Supplementary Note: Sequential mutation of a nanobody against a TUDOR domain-containing protein

A lysine close to the C-terminal end of the target is the most distinctive residue of this site: three separate acids of the starting nanobody converge on it. The target is the hypervirulence associated protein TUDOR domain-containing protein from Mucoromycota, and the binder is a single-domain antibody (VHH). Structures and binding outcomes alike are predictions computed from modelled interfaces, not measurements. Residues are numbered sequentially along each chain.

Target sequence: MPVGKNDIKLGDRVEYHPIGGAPQLSTGVVEEILTETRAAGDTGVIVQASEEEPRIVIKNDNTGKASAYKLTNIEKKL

Starting nanobody sequence: QVQLVESGGGLVQVGGSLRLSCVVSGSDFKYYDVGWYRQAPGKRREMVADITSFGRTLYAGSVKGRFTISRDNAKKTSYLQMNNVKPEDTGVYYCRLEGYENYWGQGTQVTVSS

In silico complex, binder last:
Amino acid sequence: MPVGKNDIKLGDRVEYHPIGGAPQLSTGVVEEILTETRAAGDTGVIVQASEEEPRIVIKNDNTGKASAYKLTNIEKKL
Amino acid sequence: QVQLVESGGGLVQVGGSLRLSCVVSGSDFKYYDVGWYRQAPGKRREMVADITSFGRTLYAGSVKGRFTISRDNAKKTSYLQMNNVKPEDTGVYYCRLEGYENYWGQGTQVTVSS
């Protein structure tokens, strides 16, 4: 089963797929968990989020950039 | 080089329908989640619909039940079917491939008139 909405907390380190269907993995730190629709990430675009479908802002370990991802992008907690 | 080209925008009457297309080249399209966003003048760009590489869809509450996102991996194309359009649907519509770099199209204008 994929990582569930209650498995992820602020500050968690995660392994994730930046490209959802691709095998490539990256790692980062969870900086925000969005459960309501609002502006997110470095671009400031409005992302859809709810308690059922949260958005997870992950700061990439290699680039330092923070982007909002779906739970389905997350492979596991580290 | 990755390119996204939106098309199908234009003038549409309230209550009408319009189908937008996003043709992608220069990538392995099938691996990417695709998002459709819109931007009205003076507002932030906002997500309206998203479809994952495996076909799961998500919609903004304001368009749910009226818009349908789809994809055809063989044609490297995503579609946004807009039904029962409202004046607040007016804006520039962008498609996006989600990944390390966020690839965006140039946008296509949709104008809803009464």

The lysine is the target's K70, and in the starting model the binder's D33, D50 and E98 all form salt bridges with it, while T52 rests against it. Nearby, binder R56 pairs with the target's E53. Binder Y31, Y32 and Y100 cover the target loop P18 to A22. The binder's framework residues Y37 and R44 to M47 line up along the target strand around V45 and I46, partly through backbone hydrogen bonds. Each mutant below is compared with the parent, meaning the best design so far.

1. Mutant Y32D + T52R + R56L + Y100R. In a quick pass, this combination is predicted to hurt binding severely, and the parent is retained. In the parent, Y32 sits on the target's I19, T52 on K70 and Y100 on P18 and I19, while R56 pairs with E53. The model finds no dependable placement for the mutant, so none of these contacts can be assumed to survive. One plausible contributor is T52R, which brings a positive charge towards the already positive K70, but the four mutations cannot be separated.

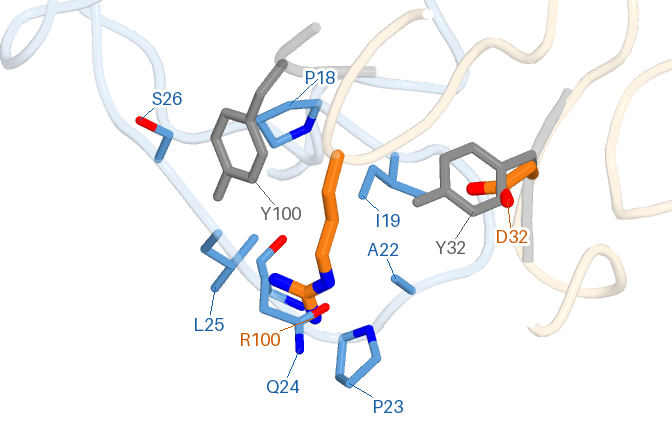
Close-up of Y100R and Y32D, with the mutant laid onto the parent's pose: old side chains gray, new ones orange, and target residues including P18, I19 and A22 blue. The close-ups each come from a single predicted structure, whose polar contacts are dashed; the description keeps to bonds found in a majority of the models.

2. Mutant Y31Q. Due to this mutation, the predicted interaction is essentially undisturbed, and the parent stays as it was. Y31 shares a backbone-to-backbone hydrogen bond with the target's G21 and lies against G21 and A22; Q31 does the same. Binder E101 also gains a salt bridge with the target's K65, without a visible benefit to the ranking. Because the hydrogen bond here belongs to the backbone, it probably depends little on the side chain.

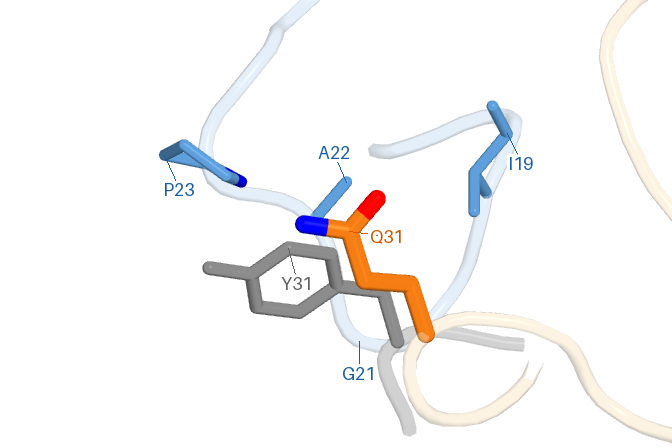
Close-up of Y31Q beside target residues I19, G21, A22 and P23.

3. Mutant D28S + T52N + L58E + G99A. Predicted affinity for this variant goes down sharply, and the parent is kept. D28 has no steady contact with the target, T52 touches K70, L58 only grazes E53 and R55, and G99 lies at the edge of P18, I19 and Y69. The mutant has no trustworthy modelled pose. L58E may contribute by placing an acid near the acidic E53, although R55 is also close, and the other three mutations remain possible causes.

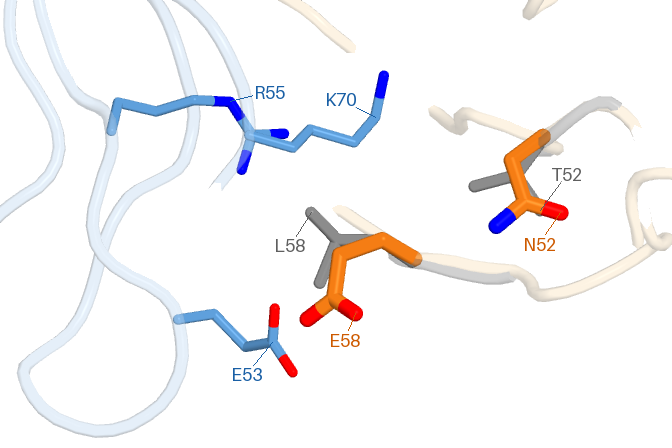
Close-up of L58E and T52N, with the mutant laid onto the parent's pose, beside target residues E53, R55 and K70.

4. Mutant Y32M + R56S. With both mutations in place, the target is predicted to be engaged far worse than by the parent, which is not replaced. The parent's Y32 covers I19, and its R56 forms a salt bridge with E53. The model cannot place the mutant reliably. Serine carries no charge to pair with E53, which may explain part of the loss; how much Y32M adds is not resolved.

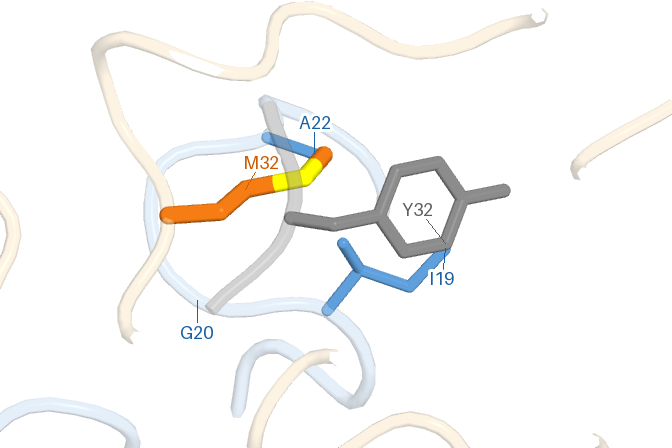
Close-up of Y32M beside target residues I19, G20 and A22.

5. Mutant Y31L + D50Y + T52V + G99Q. Judged against the parent, this combination is predicted to confer strongly diminished binding, so the parent stands. Y31 meets G21 and A22, D50 forms a salt bridge with K70, T52 touches the same lysine, and G99 skims P18, I19 and Y69. The new interface cannot be modelled with confidence. D50Y removes a negative charge facing K70, a likely but unproven contributor among four simultaneous mutations.

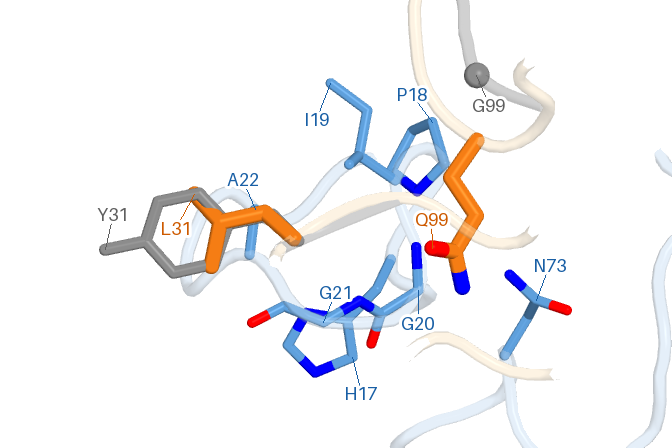
Close-up of G99Q and Y31L, with the mutant laid onto the parent's pose, beside target residues including P18, I19, G21 and A22.

6. Mutant Y100K. Basically, this single mutation is predicted to push binding steeply downward, and the parent is unchanged. Y100 lies in CDR3, where its ring rests on the target's P18 and I19. For K100 the model offers no pose worth reading in detail. A plausible reason is that lysine's positive charge finds no acidic partner among the residues that Y100 touches.

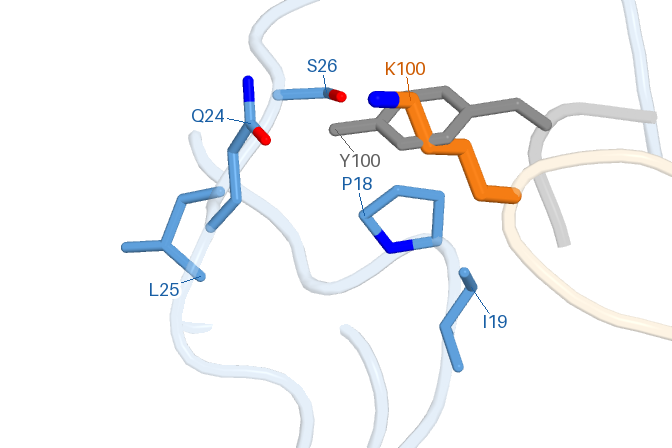
Close-up of Y100K beside target residues P18, I19, Q24, L25 and S26.

7. Mutant T52N + Y100L. A quick pass predicts that this pair hurts binding, though less drastically than Y100K, and the parent is retained. T52 contacts K70 and Y100 covers P18 and I19; neither replacement can be placed with confidence. Leucine is nonpolar, as suits a proline and an isoleucine, so the old contacts do not explain the loss, nor do they show which mutation is responsible.

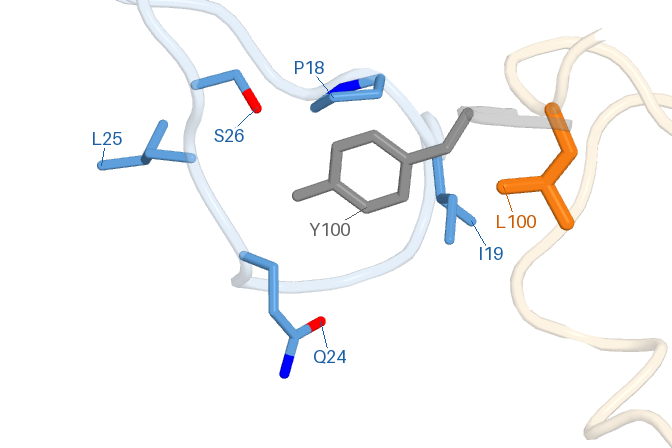
Close-up of Y100L beside target residues P18, I19, Q24, L25 and S26.

8. Mutant Y100L. Due to this mutation alone, the interaction is predicted to be undermined, by a plain rather than a large margin, and the parent remains. The P18 and I19 contacts of Y100 are again the ones at stake, and again the modelled pose is unreliable. The drop resembles that of T52N + Y100L, so L100 could account for most of it, but the contacts do not say why leucine falls short.

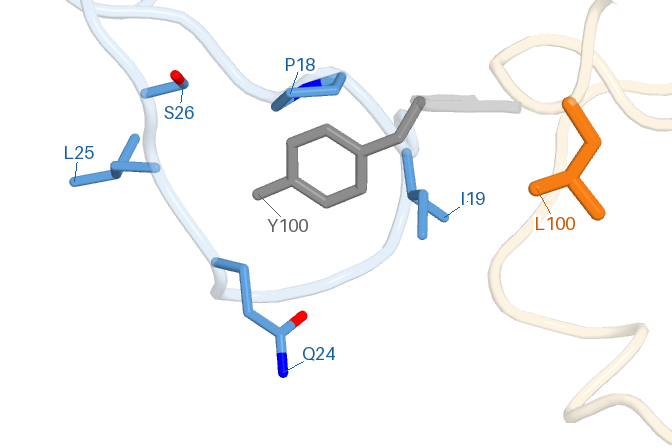
Close-up of Y100L, with the mutant laid onto the parent's pose, beside target residues P18, I19, Q24, L25 and S26.

9. Mutant S53L + E98L. Predicted affinity for this variant drops heavily, and the parent is kept. S53 makes only light contact with the target's G20 and G21, whereas E98 forms a salt bridge with K70. The model does not hold the mutant in a definite position. Losing the charge of E98 is a candidate cause, but D33 and D50 also face K70, so the contacts do not fully explain so large a fall.

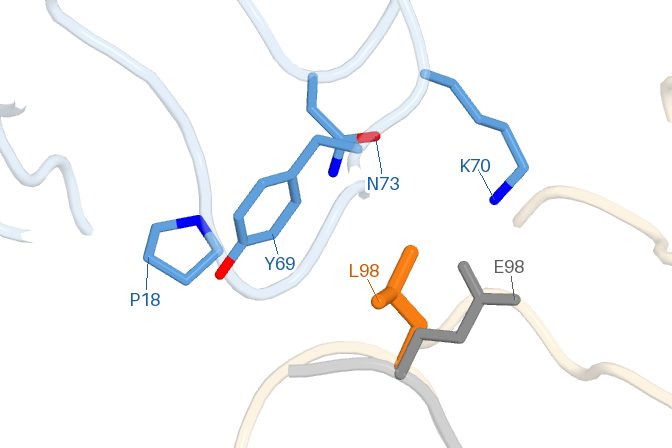
Close-up of E98L, with the mutant laid onto the parent's pose, beside target residues P18, Y69, K70 and N73.

10. Mutant Y100D. With this mutation in place, the target is predicted to be engaged better than by the parent, and Y100D is carried forward in the new parent. The tyrosine's contact with P18 and I19 gives way to side-chain hydrogen bonds from D100 to the target's Y16, N60, S67 and Y69, plus a backbone hydrogen bond to Y69. The salt bridge between E98 and K70 is lost. The likely reason is that a small acid suits this polar group of residues, which nonpolar leucine could not hydrogen-bond.

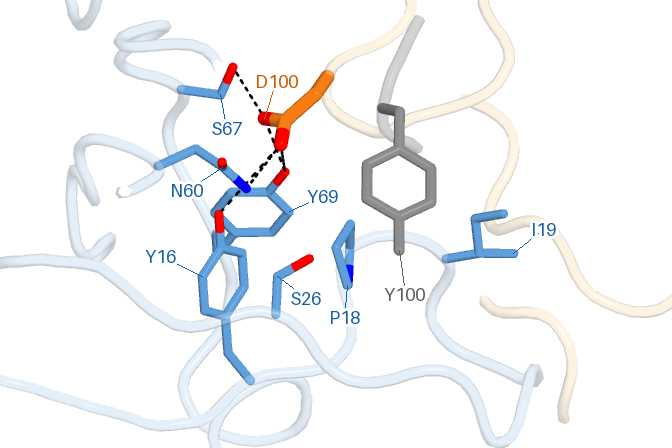
Close-up of Y100D beside target residues including Y16, P18, N60, S67 and Y69.

11. Mutant S53W + E98V + G99S + E101Q. Judged against the parent, this combination is predicted to confer improved binding, and all four mutations enter the new parent. W53 covers G20 and G21, which S53 hardly reached, and its side chain hydrogen-bonds to the backbone of G20. V98 rests on Y69, S99 gains a backbone hydrogen bond to Y69, and Q101 merely brushes T63. D100 now touches P18 but loses its side-chain bonds to Y16 and Y69, and D33 loses K70. Tryptophan's larger surface may help, but the credit cannot be divided.

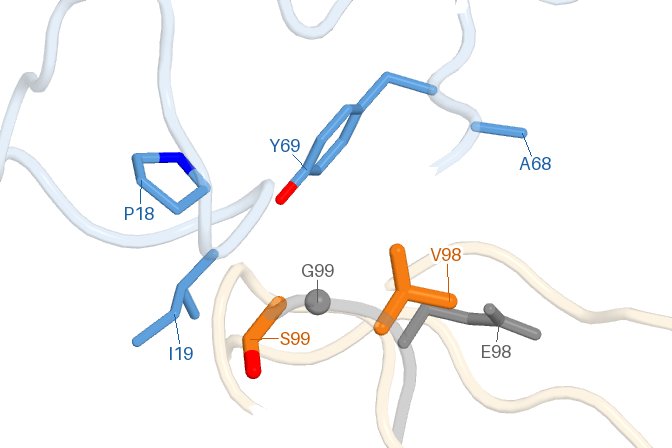
Close-up of G99S and E98V beside target residues P18, I19, A68 and Y69.

12. Mutant Y31T + Y32M + T52D + W53Q. Basically, this set is predicted to push binding far downward, and the parent is retained. Y31 meets G21 and A22, Y32 covers I19, T52 touches K70, and W53 both covers G20 and G21 and bonds to the backbone of G20. None of the four replacements has a well-defined modelled position. W53Q gives up a broad aromatic surface, a plausible part of the loss, but the mutations are not isolated.

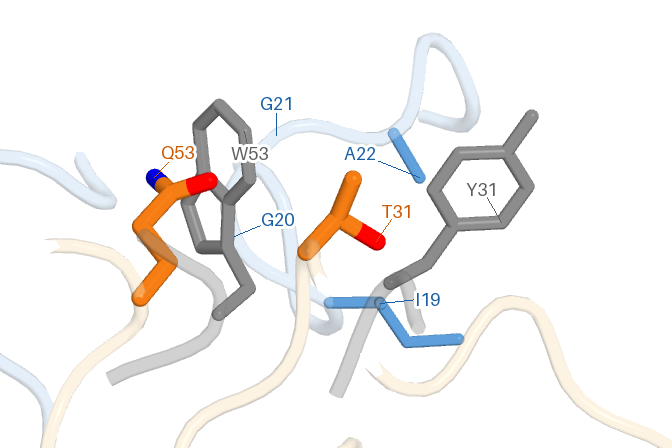
Close-up of Y31T and W53Q beside target residues I19, G20, G21 and A22.

13. Mutant Y32L. On a quick pass, this single mutation is predicted to hurt binding badly, so the parent is unchanged. Y32 is a CDR1 residue whose recorded role is its contact with the target's I19. The modelled pose with L32 is too uncertain to interpret. Leucine is still nonpolar but lacks both the ring and the hydroxyl of tyrosine, which suggests that a greasy side chain alone does not satisfy this position.

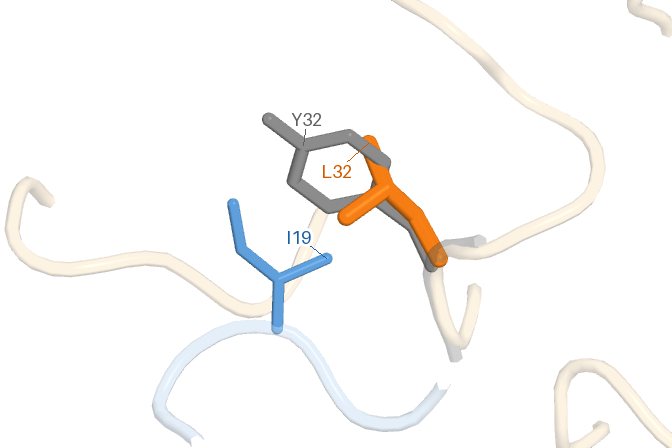
Close-up of Y32L, with the mutant laid onto the parent's pose, beside target residue I19.

14. Mutant Y32F. Due to this mutation, the interaction is predicted to be severely undermined, and the parent stays. Phenylalanine keeps the aromatic ring that could cover I19 and removes only the hydroxyl, yet the model loses a dependable pose. The hydroxyl therefore seems to matter, but the parent's contacts show no target partner for it and leave the size of the effect unexplained.

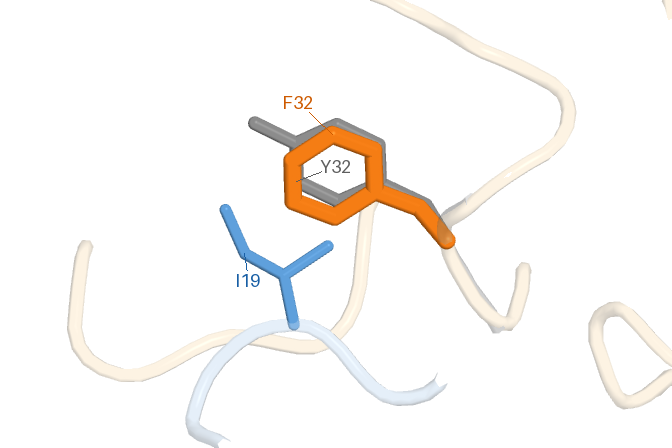
Close-up of Y32F, with the mutant laid onto the parent's pose, beside target residue I19.

15. Mutant L58D + V98K. Predicted affinity for this variant falls steeply, and the parent is kept. In the parent, L58 lies against the target's E53 and V98 against Y69; no confident arrangement emerges for the mutant. L58D sets an acid beside the acidic E53, which probably repels it, as L58E may have done earlier. V98K could contribute equally.

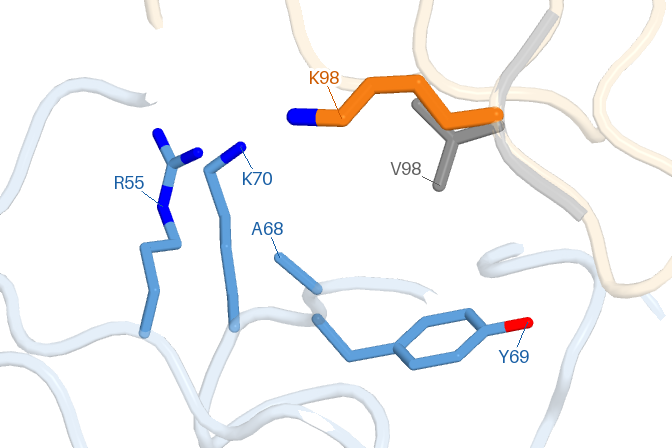
Close-up of V98K, with the mutant laid onto the parent's pose, beside target residues R55, A68, Y69 and K70.

16. Mutant Y31Q + Y32H. With these mutations in place, the target is predicted to be engaged far worse than by the parent, which is retained. Here the model does give a pose, but a shifted one. Q31 trades G21 and A22 for hydrogen bonds to K70, and H32 leaves I19 for G20. D33 pairs with R55, while R44 loses its contacts with A39, G44 and I46. Since Y31Q alone was neutral in the starting design, Y32H is the likelier culprit, though the parent has since changed.

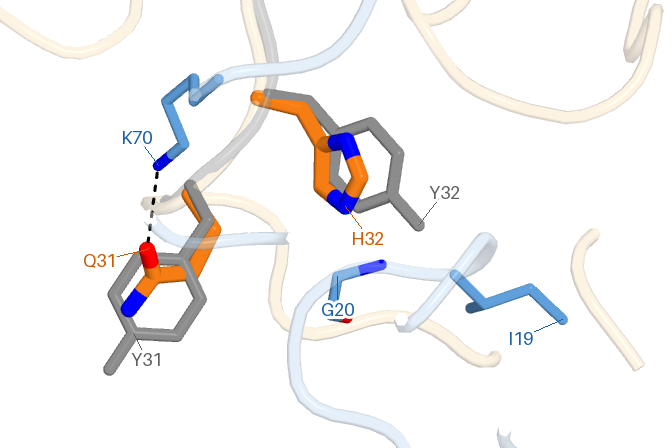
Close-up of Y31Q and Y32H, with the parent laid onto the mutant's pose, beside target residues I19, G20 and K70.

17. Mutant T52V + S99V. Judged against the parent, this pair is predicted to confer greatly diminished binding, and the parent stands. T52 touches K70, and S99 makes a backbone hydrogen bond to Y69. The mutant cannot be positioned reliably. Valine also has a backbone able to form such a bond, so the contacts do not explain the loss or assign it to either mutation.

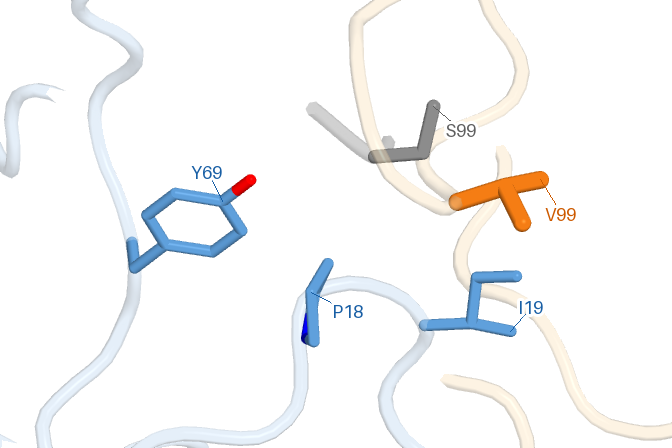
Close-up of S99V, with the mutant laid onto the parent's pose, beside target residues P18, I19 and Y69.

18. Mutant D50E + N102Y. Basically, this pair is predicted to push binding upward, and both mutations are carried into the new parent. D50 had bridged R55 and K70; E50 keeps only R55, while D33 recovers the salt bridge with K70 and T52 lets go of that lysine. N102 hardly met T43 and K65, but Y102 rests on both, and its side chain hydrogen-bonds to D42 and to the backbone of A66. Tyrosine's added size and ring probably help, although D50E is not tested separately.

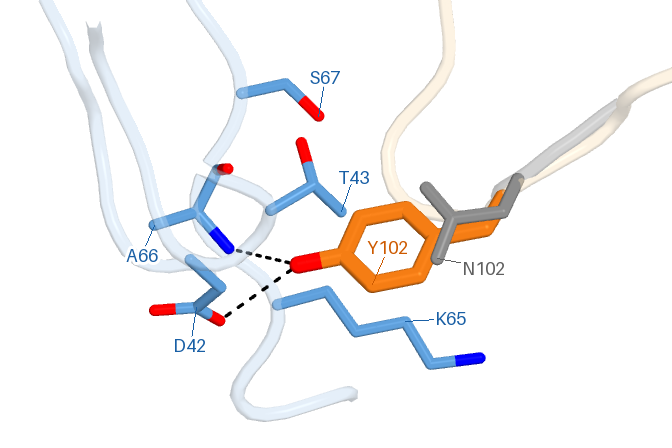
Close-up of N102Y beside target residues D42, T43, K65, A66 and S67.

The last parent is the best design overall, predicted to bind far better than the starting nanobody. It carries D50E, S53W, E98V, G99S, Y100D, E101Q and N102Y.

Final nanobody sequence: QVQLVESGGGLVQVGGSLRLSCVVSGSDFKYYDVGWYRQAPGKRREMVAEITWFGRTLYAGSVKGRFTISRDNAKKTSYLQMNNVKPEDTGVYYCRLVSDQYYWGQGTQVTVSS

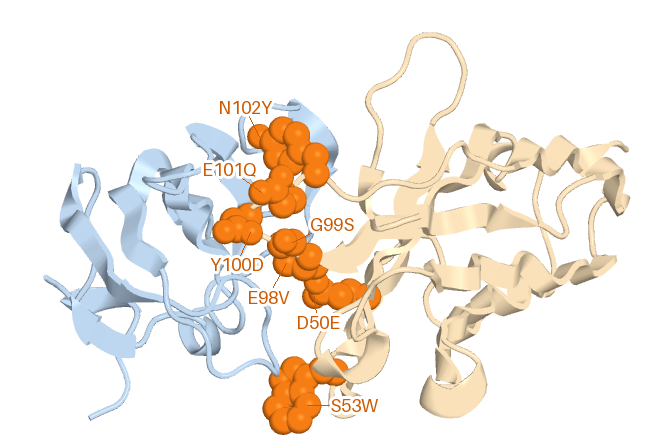
The whole final complex, with the target pale blue, the binder pale orange, and the side chains that differ from the start shown as orange spheres.

What this target wants from a binder, as far as the predictions go, is a framework edge along V45 and I46, aromatic cover for the loop at I19 to G21, and acids matched to its basic residues. Binder Y37 and R44 to M47 supply the first; they are never mutated here, so their tolerance is unknown. Position 32 favors tyrosine: leucine and phenylalanine each fail alone, and aspartate, methionine and histidine fail in combinations. Position 31 accepts glutamine in the starting design. Tryptophan at 53 accompanies a gain, whereas leucine there, and glutamine in its place, accompany losses.

Acids at 33 and 50 suit K70 and R55, and R56 suits E53. Acids at 58, beside E53, appear only in losing combinations. No replacement of T52 appears in an improved design, though none is tested alone.

In CDR3, position 100 gives the clearest lesson: aspartate gains alone, while lysine and leucine lose alone. Valine at 98, serine at 99 and tyrosine at 102 are favored only as parts of successful combinations. The predictions therefore favor keeping Y32, placing a small acid at 100 and a large aromatic at 102, and avoiding positive charge at 100 and, more tentatively, at 52 and 98.